Mutations of a nanobody against phosphoribosyl-ATP pyrophosphatase

The target, phosphoribosyl-ATP pyrophosphatase: MSDVLQSLYGTVTRRKSENREGSYTCYLFEQGLDKILKKCGEECSEVIIAAKNGNNHETVMEISDLLYHLTVLMVQEGITPEAVEAELEKRSHKTGNLKKFHKADRNT

The starting nanobody, numbered sequentially rather than by an antibody scheme: QLQLVESGGGLVQAGGSMRLSCAASGTIKNSILGWHRQAPGKQRELVAKIVDDDTDYDDSVKGRFTISRDNTKNTVYLQMNSLKVEDTAVYYCAAITDFFPPKTYWGQGTQVTVSS

Folding the sequences together gives this model.
Amino acid sequence: MSDVLQSLYGTVTRRKSENREGSYTCYLFEQGLDKILKKCGEECSEVIIAAKNGNNHETVMEISDLLYHLTVLMVQEGITPEAVEAELEKRSHKTGNLKKFHKADRNT
Amino acid sequence: QLQLVESGGGLVQAGGSMRLSCAASGTIKNSILGWHRQAPGKQRELVAKIVDDDTDYDDSVKGRFTISRDNTKNTVYLQMNSLKVEDTAVYYCAAITDFFPPKTYWGQGTQVTVSS
């Protein structure tokens, strides 16, 4: 598990509970799900633009911004990093399922 | 380290208009951006704030001042119309980042003097 993503989730969760005026994170939670979703889409578009321009530094920055807003979404909806990681782990083990599902030799 | 540099201040007659600019050394798109002012002998006060596409203004300037930004130039603006002598102050640009840990960045200020 990435300690950075867990740390980010914890920080965003703390910011939500602090309910601070003058916090961009608190502003997102105050605006609600639709604003958070809009920001996720915008950052994804900026990743696409940076990558198409071949600017790796900007691509890293935009990916980081996207991950931040996805983390805000996860906190808003009660989705934990552990749940996302469990799904990804499940998919990594499914690489052999094509062999198990490859019953082309059923007549054998 | 984000740096903010204000420009556009000066002397203007009451009833006039002036536009302040604040150039940032880095991206400002996911920050809380604001203009503050400090009149002689007074505390610094928030004048205008913009977060994403939402704006908010102090009642004393509502309808006269407009905050805006151009993310492609990393620049924040304050359009000041119908200026009054009581608008005389040093105007400061501020940016608040909210990412490990939150931090407020300030410009050096630009003087606005409104003469009667």
């Amino acid at each position: 598990m990435s300690d950075v993503l867990q740390s980010l989730y914890g920080t965003v969760t703390r910011r939500k509970s602090e309910n601070r005026e003058g916090s961009y994170t608190c502003y997102l939670f105050e605006q609600g799900l639709d604003k958070i979703l809009k920001k996720c889409g915008e950052e994804c578009s900026e990743v696409i633009i940076a990558a198409k321009n071949g600017n790796n530094h900007e691509t890293v920055m935009e990916i980081s911004d996207l991950l931040y807003h996805l983390t805000v979404l996860m906190v808003q909806e009660g989705i934990t990093p552990e749940a996302v990681e469990a799904e990804l782990e499940k998919r990594s083990h499914k690489t052999g399922n094509l062999k198990k599902f490859h019953k082309a030799d059923r007549n054998t | 380290q984000l740096q903010l540099v204000e420009s556009g201040g000066g002397l203007v007659q009451a009833g006039g208009s002036m536009r302040l600019s604040c150039a940032a050394s880095g991206t400002i798109k996911n920050s809380i951006l604001g203009w503050h002012r400090q009149a002689p002998g007074k505390q610094r006060e928030l004048v205008a704030k913009i977060v994403d596409d939402d704006t908010d203004y102090d009642d004393s300037v509502k309808g006269r001042f407009t905050i805006s930004r151009d993310n492609t130039k990393n620049t924040v603006y304050l359009q000041m119309n119908s200026l009054k002598v009581e608008d005389t102050a040093v105007y400061y640009c501020a940016a608040i980042t909210d990412f490990f840990p939150p931090k407020t960045y300030w410009g050096q200020g630009t003087q606005v003097t409104v003469s009667s």

Every structure and effect on binding described here was predicted by computation, not measured.

1. The first mutant of the nanobody was Ile32His/Asp54Pro/Asp98Arg/Phe99Gly. In the starting design, the initial reference, Ile32 lay against target Gly22, Ser23 and Tyr24, Asp54 hydrogen-bonded to target Tyr27, Asp98 engaged target Arg15 and Ser23 through Thr25, and Phe99 touched target Tyr68. Predicted affinity after these mutations was greatly reduced. No reliable pose emerged, though placing arginine beside target Arg15 may have contributed.

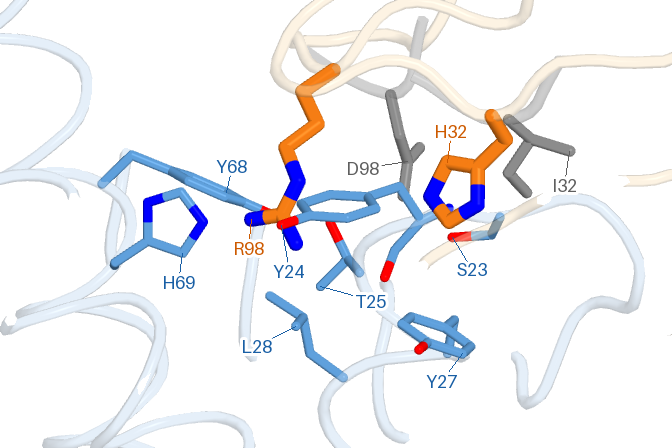
Asp98Arg and Ile32His overlaid on the reference pose, with old side chains gray, new ones orange and target residues, including Ser23, Tyr24 and Thr25, blue. Here and below, any dashes link polar atoms that lie close in one sampled model; the text follows the consensus of the predictions, so the two can differ.

2. Ile32Tyr enlarged the CDR1 residue resting on target Gly22, Ser23 and Tyr24. Computed affinity turned out essentially unchanged, and the reference stood. The tyrosine kept only the Gly22 contact but hydrogen-bonded to target Glu21, apparently an even exchange.

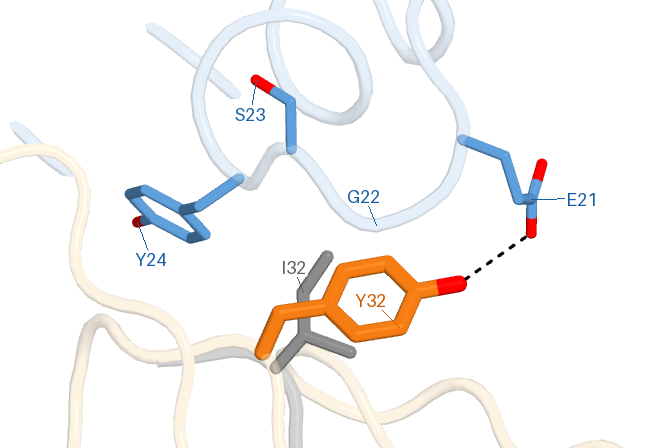
Ile32Tyr beside target Glu21, Gly22, Ser23 and Tyr24.

3. Lys29Asn/Asp54Ile/Asp98Tyr/Phe99Ile replaced the CDR1 lysine that paired with target Glu43, Glu62 and Asp65, along with partners of target Tyr27, Arg15 and Tyr68. With these mutations, modelled binding came out far weaker than for the reference. The mutant could not be placed with confidence, plausibly because several charged anchors were removed together.

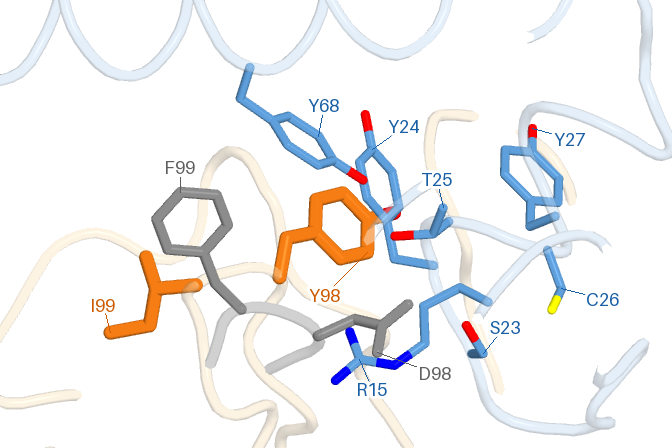
Asp98Tyr and Phe99Ile overlaid on the reference pose, near target Arg15, Ser23, Thr25 and Tyr68.

4. Asp98Glu/Phe100Tyr altered two CDR3 residues, the acid held by target Arg15, Ser23 and Thr25 and the ring lying on target Leu8 and Thr11. Predicted affinity afterward was about the same, and neither mutation was kept. Glu98 preserved the Arg15 salt bridge and Ser23 hydrogen bond, which may explain the tolerance, while Tyr100 had no persistent contact.

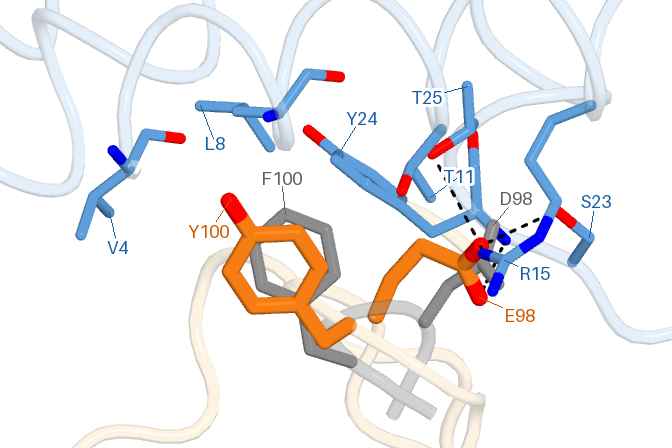
Asp98Glu and Phe100Tyr with target Leu8, Thr11, Arg15 and Ser23.

5. Pro102Glu put an acid in place of a CDR3 proline that leaned on target Arg15. Computed affinity turned out higher, and this mutant became the reference. Glu102 formed salt bridges with target Arg15 and Arg20, which in this setting probably outweighed the loosening of binder Phe100 from target Leu8.

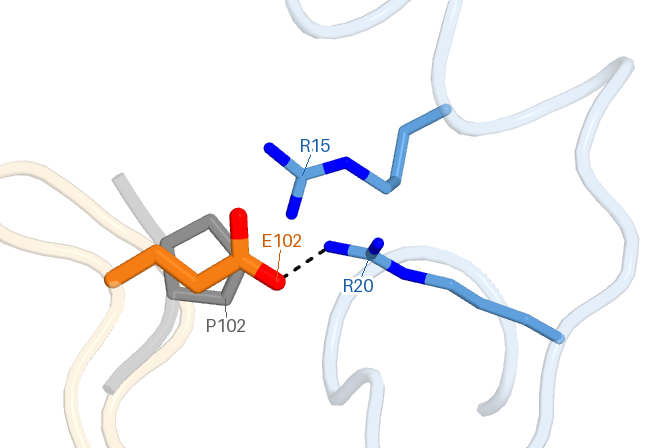
Pro102Glu with target Arg15 and Arg20.

6. Ile32Tyr/Ile96Leu/Asp98Glu/Phe100Tyr changed two residues near target Gly22, an acid paired with target Arg15 and a ring grazing target Leu8 and Thr11. Modelled binding came out far weaker than for the reference. Glu98 kept its salt bridge and Tyr100 hydrogen-bonded to target Ser7, but binder Phe99 left target Leu8 and Tyr68. That lost packing may have mattered, although no single mutation could be blamed.

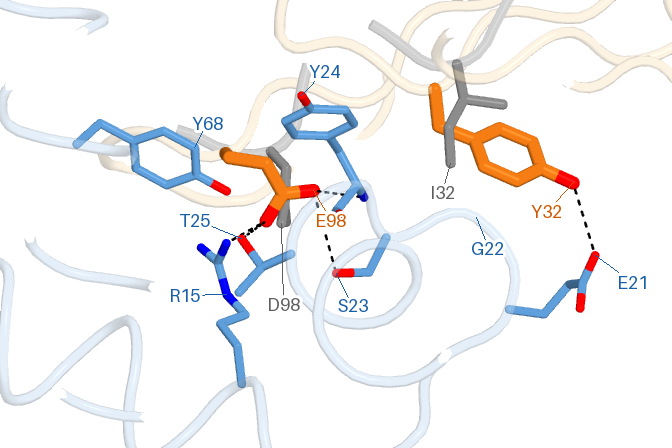
Asp98Glu and Ile32Tyr with target Arg15, Gly22, Tyr24 and Thr25.

7. Asp53Glu/Phe99Met lengthened a CDR2 acid paired with target Lys38 and replaced the ring on target Leu8 and Tyr68. Predicted affinity after the pair was roughly unchanged, so the reference stayed. Glu53 retained the salt bridge while approaching the like-charged target Glu42, and Met99 still touched Tyr68, so both seemed adequate substitutes.

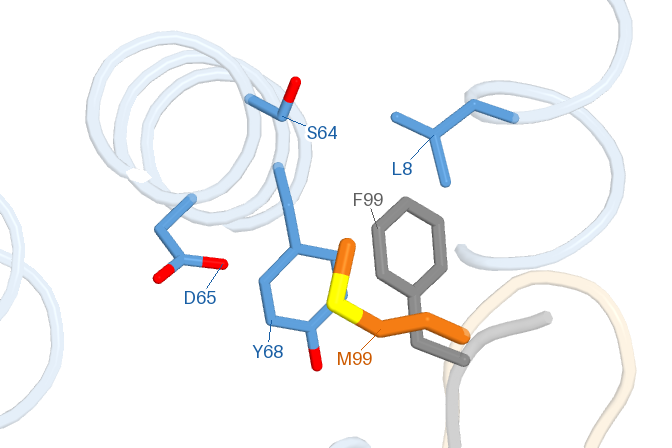
Phe99Met with target Leu8, Ser64, Asp65 and Tyr68.

8. Val51Met replaced a CDR2 valine that nestled against target Tyr24 and Tyr27 and hydrogen-bonded to the latter through its backbone. Computed affinity turned out lower. Methionine only brushed Tyr27, and the links from binder Asn30 to target Lys39 and from binder Asp52 to target Lys38 disappeared. The longer chain probably fitted poorly against the two rings.

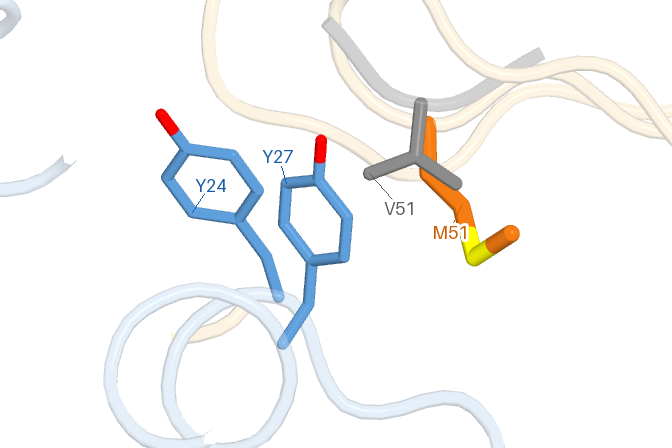
Val51Met with target Tyr24 and Tyr27.

9. Asp54Lys reversed the charge of a CDR2 residue that touched and hydrogen-bonded to target Tyr27. With lysine there, modelled binding came out weaker than for the reference. The packing survived, but Tyr27 lost its hydrogen bonds to binder positions 51 and 54 and gained one to binder Asp52. The original carboxylate, an acceptor for the tyrosine hydroxyl, likely helped position the loop.

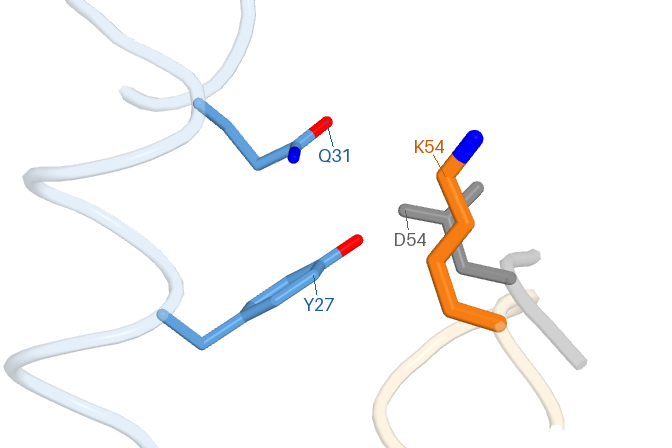
Asp54Lys with target Tyr27 and Gln31.

10. Asn30Val/Asp52Thr/Asp53Trp/Asp98Trp removed an amide hydrogen-bonded to target Tyr24, Lys39 and Glu43, and acids paired with target Lys35, Lys38 and Arg15. Predicted affinity after these mutations was sharply reduced. The pose was uncertain, but such largely nonpolar replacements presumably could not satisfy the charged surface.

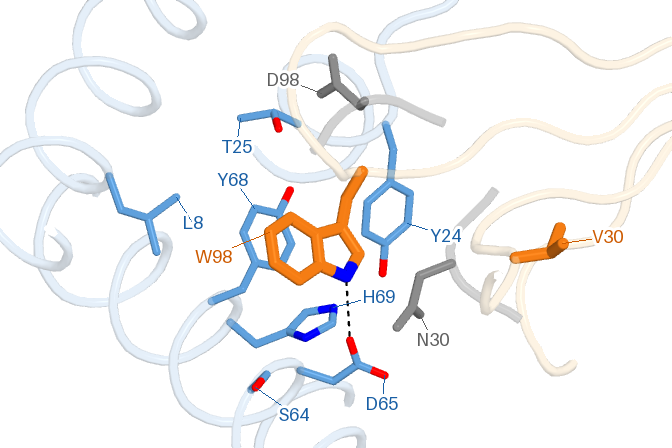
Asp98Trp and Asn30Val with target Tyr24, Thr25, Asp65 and Tyr68.

11. Asp53Glu/Thr97Ile/Phe99Met/Glu102Leu altered partners of target Lys38, Leu8, Tyr68, Arg15 and Arg20, plus binder Thr97, which had no stable contact. Computed affinity turned out about the same, and the reference was retained. Leu102 lay against Arg20, Met99 disengaged, and binder Ile96 and Phe100 settled on target Gly22 and Leu8, respectively. New packing may have compensated for the lost salt bridges.

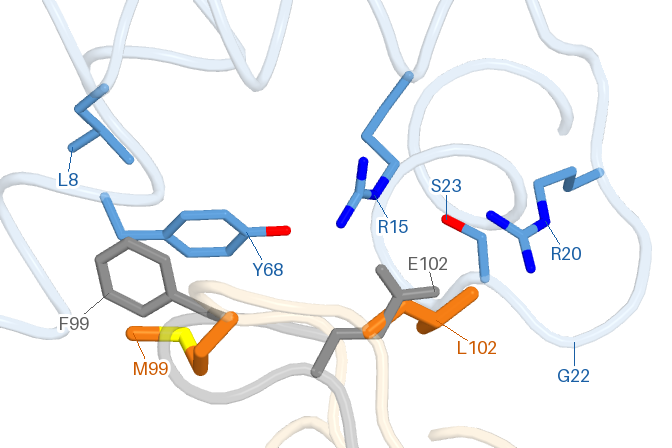
Phe99Met and Glu102Leu with target Leu8, Arg15, Arg20 and Tyr68.

12. Asn30Asp/Val51Leu/Asp54Trp/Asp98Ser changed three residues around target Tyr24 and Tyr27 and the acid linking target Arg15, Ser23 and Thr25. Modelled binding came out much weaker than for the reference. No dependable pose was found, leaving an acid near target Glu43, crowding at Tyr27 and a lost salt bridge as possible causes.

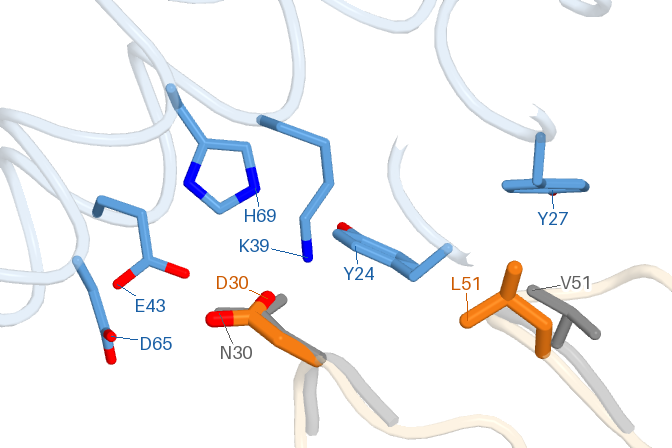
Asn30Asp and Val51Leu overlaid on the reference pose, near target Tyr24, Tyr27, Lys39 and Glu43.

13. Asp52Asn/Asp53Arg/Asp98Glu/Glu102Val replaced acids paired with target Lys35, Lys38, Arg15 and Arg20. Predicted affinity afterward was greatly reduced. The new contacts could not be assigned reliably, but removing negative charge and adding arginine opposite these basic residues was probably unfavorable.

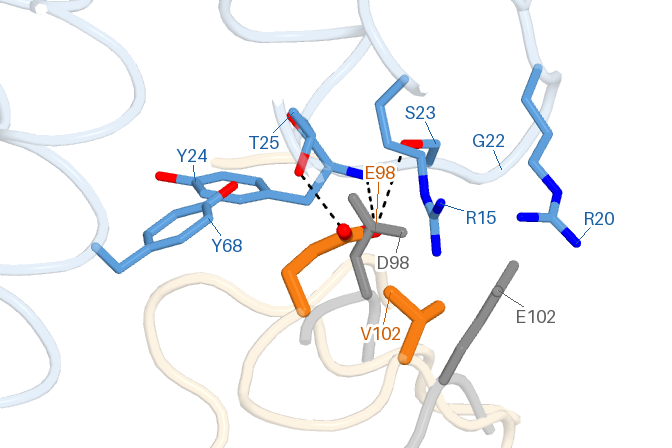
Asp98Glu and Glu102Val with target Arg15, Arg20, Ser23 and Thr25.

14. Ile32Val/Asp53Glu/Thr97Phe/Phe99Met trimmed the residue on target Gly22 through Tyr24, enlarged the unengaged binder Thr97, and changed partners of target Lys38, Leu8 and Tyr68. Computed affinity turned out higher, and all four mutations entered the reference. Met99 now reached target Thr11, Val12, Arg15, Thr25 and Tyr68, while Phe97 made no lasting contact. Since Asp53Glu/Phe99Met alone had been neutral, Val32, Phe97 or both seemed necessary, perhaps to reseat CDR3.

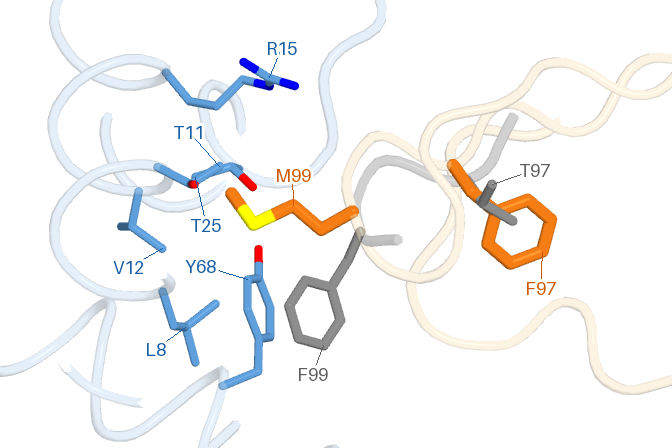
Phe99Met and Thr97Phe with target Thr11, Val12, Arg15, Thr25 and Tyr68.

15. Asn30Lys/Lys49Gly/Asp54Ile/Asp98Ser replaced hydrogen-bond partners of target Tyr24, Glu43, Tyr27, Ser23 and Thr25, together with binder Lys49, which had no regular partner. Modelled binding came out far weaker than for the reference. Disruption of those hydrogen bonds was a plausible cause, though there was no trustworthy pose to confirm it.

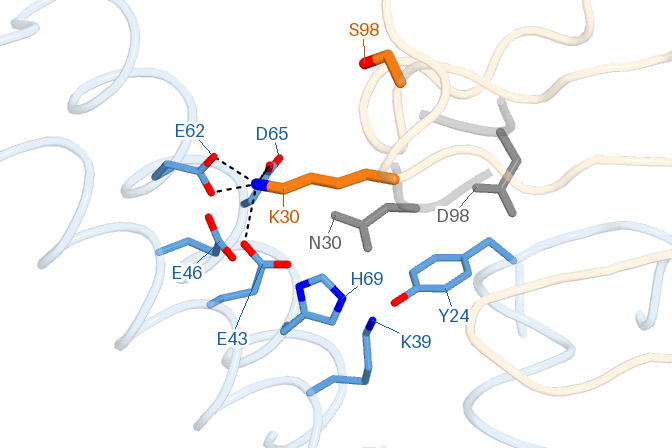
Asn30Lys and Asp98Ser with target Tyr24, Lys39, Glu43 and Asp65.

16. Ile96Thr made a CDR3 residue that skimmed target Gly22 smaller and more polar. Predicted affinity after the mutation was essentially unchanged, and it was not adopted. Threonine made similarly faint contact, suggesting that this side chain contributed little directly.

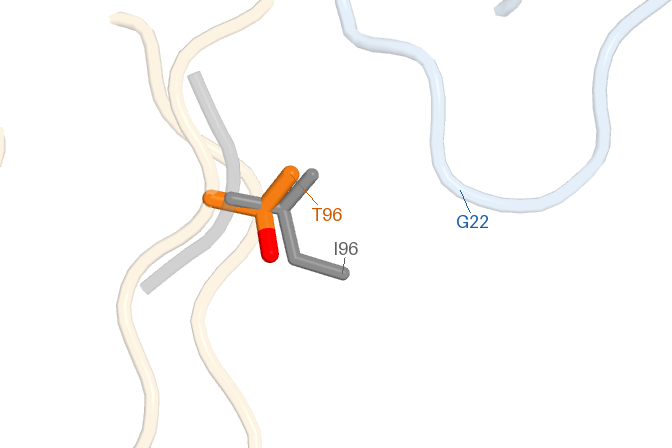
Ile96Thr beside target Gly22.

17. Ser31Ala/Val32Glu/Ile96Val/Pro101Glu changed the valine lying on target Gly22 and Tyr24, two residues at the fringe of that patch and a proline without stable contacts. Computed affinity turned out lower. Glu32 hydrogen-bonded to the Gly22 backbone and Glu101 grazed target Arg15, while binder Met99 left target Thr11 and Val12. Partly burying a charge at binder position 32 may have been costly, but that mutation was not tested alone.

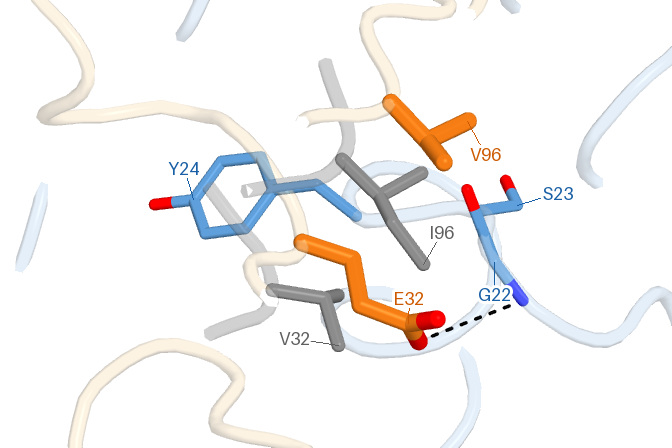
Val32Glu and Ile96Val with target Gly22, Ser23 and Tyr24.

18. Ile96Thr/Pro101Val altered the residue skimming target Gly22 and the unengaged CDR3 proline. With this pair, modelled binding came out stronger than for the reference, and both were kept. Val101 scarcely reached target Arg15, but binder Asp98 packed against that arginine and the backbone of binder Phe100 hydrogen-bonded to it, while some packing at target Thr11, Val12 and Tyr68 was lost. Because Ile96Thr alone had been neutral, Pro101Val probably made the difference, alone or with Thr96, by letting the loop rearrange.

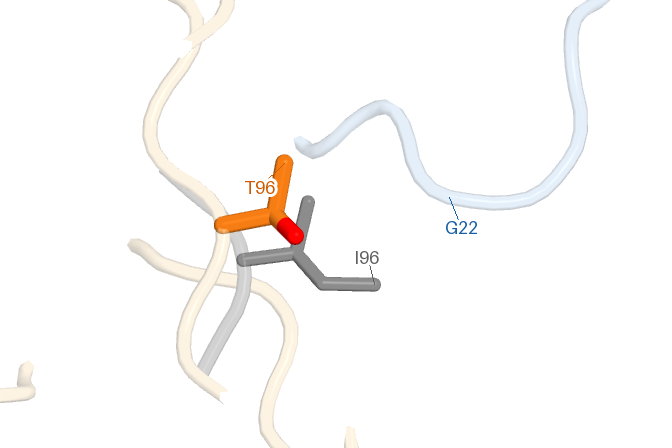
Ile96Thr in the double mutant, beside target Gly22.

Mutant 18 was the best design overall, with a confidently modelled interface and far stronger predicted binding than the start. It carried Ile32Val/Asp53Glu/Ile96Thr/Thr97Phe/Phe99Met/Pro101Val/Pro102Glu.

Its sequence: QLQLVESGGGLVQAGGSMRLSCAASGTIKNSVLGWHRQAPGKQRELVAKIVDEDTDYDDSVKGRFTISRDNTKNTVYLQMNSLKVEDTAVYYCAATFDMFVEKTYWGQGTQVTVSS

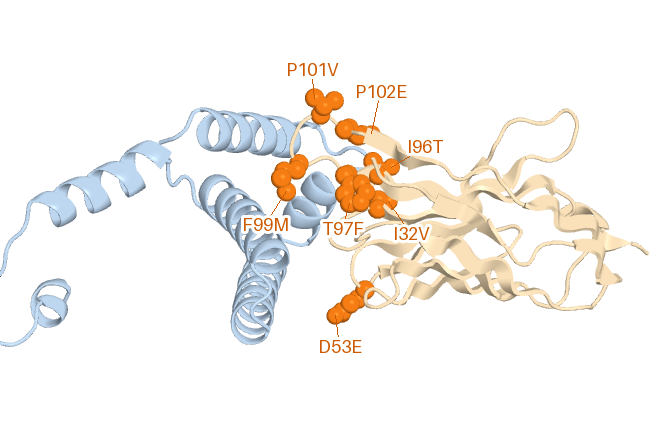
The final complex, with the target pale blue, the binder pale orange and side chains that differ from the start as orange spheres.

The predictions favored a binder that matched the target's charged patches and fitted closely around its Tyr24 and Tyr27. In CDR1, this meant a positive Lys29 facing target Glu43, Glu62 and Asp65, a hydrogen-bonding Asn30, and an uncharged residue such as valine at position 32. In CDR2, it meant a compact Val51, acids at 52 and 53 near the target's lysines, and Asp54 as an acceptor for target Tyr27.

In CDR3, the predictions favored an acid at 98 to link target Arg15, Ser23 and Thr25, and hydrophobic residues at 99 and 100 for target Tyr68 and the helix bearing Val4 and Leu8. Glutamate at binder position 102, near target Arg20, was preferred to proline, although leucine was tolerated in one combination. Valine at 101 appeared to help indirectly.

The predictions disfavored methionine at binder position 51, lysine at 54 and the removal of several polar anchors at once. Every large predicted loss involved binder Asp98, but always alongside other mutations, and glutamate there was tolerated once, so its individual importance remained an inference.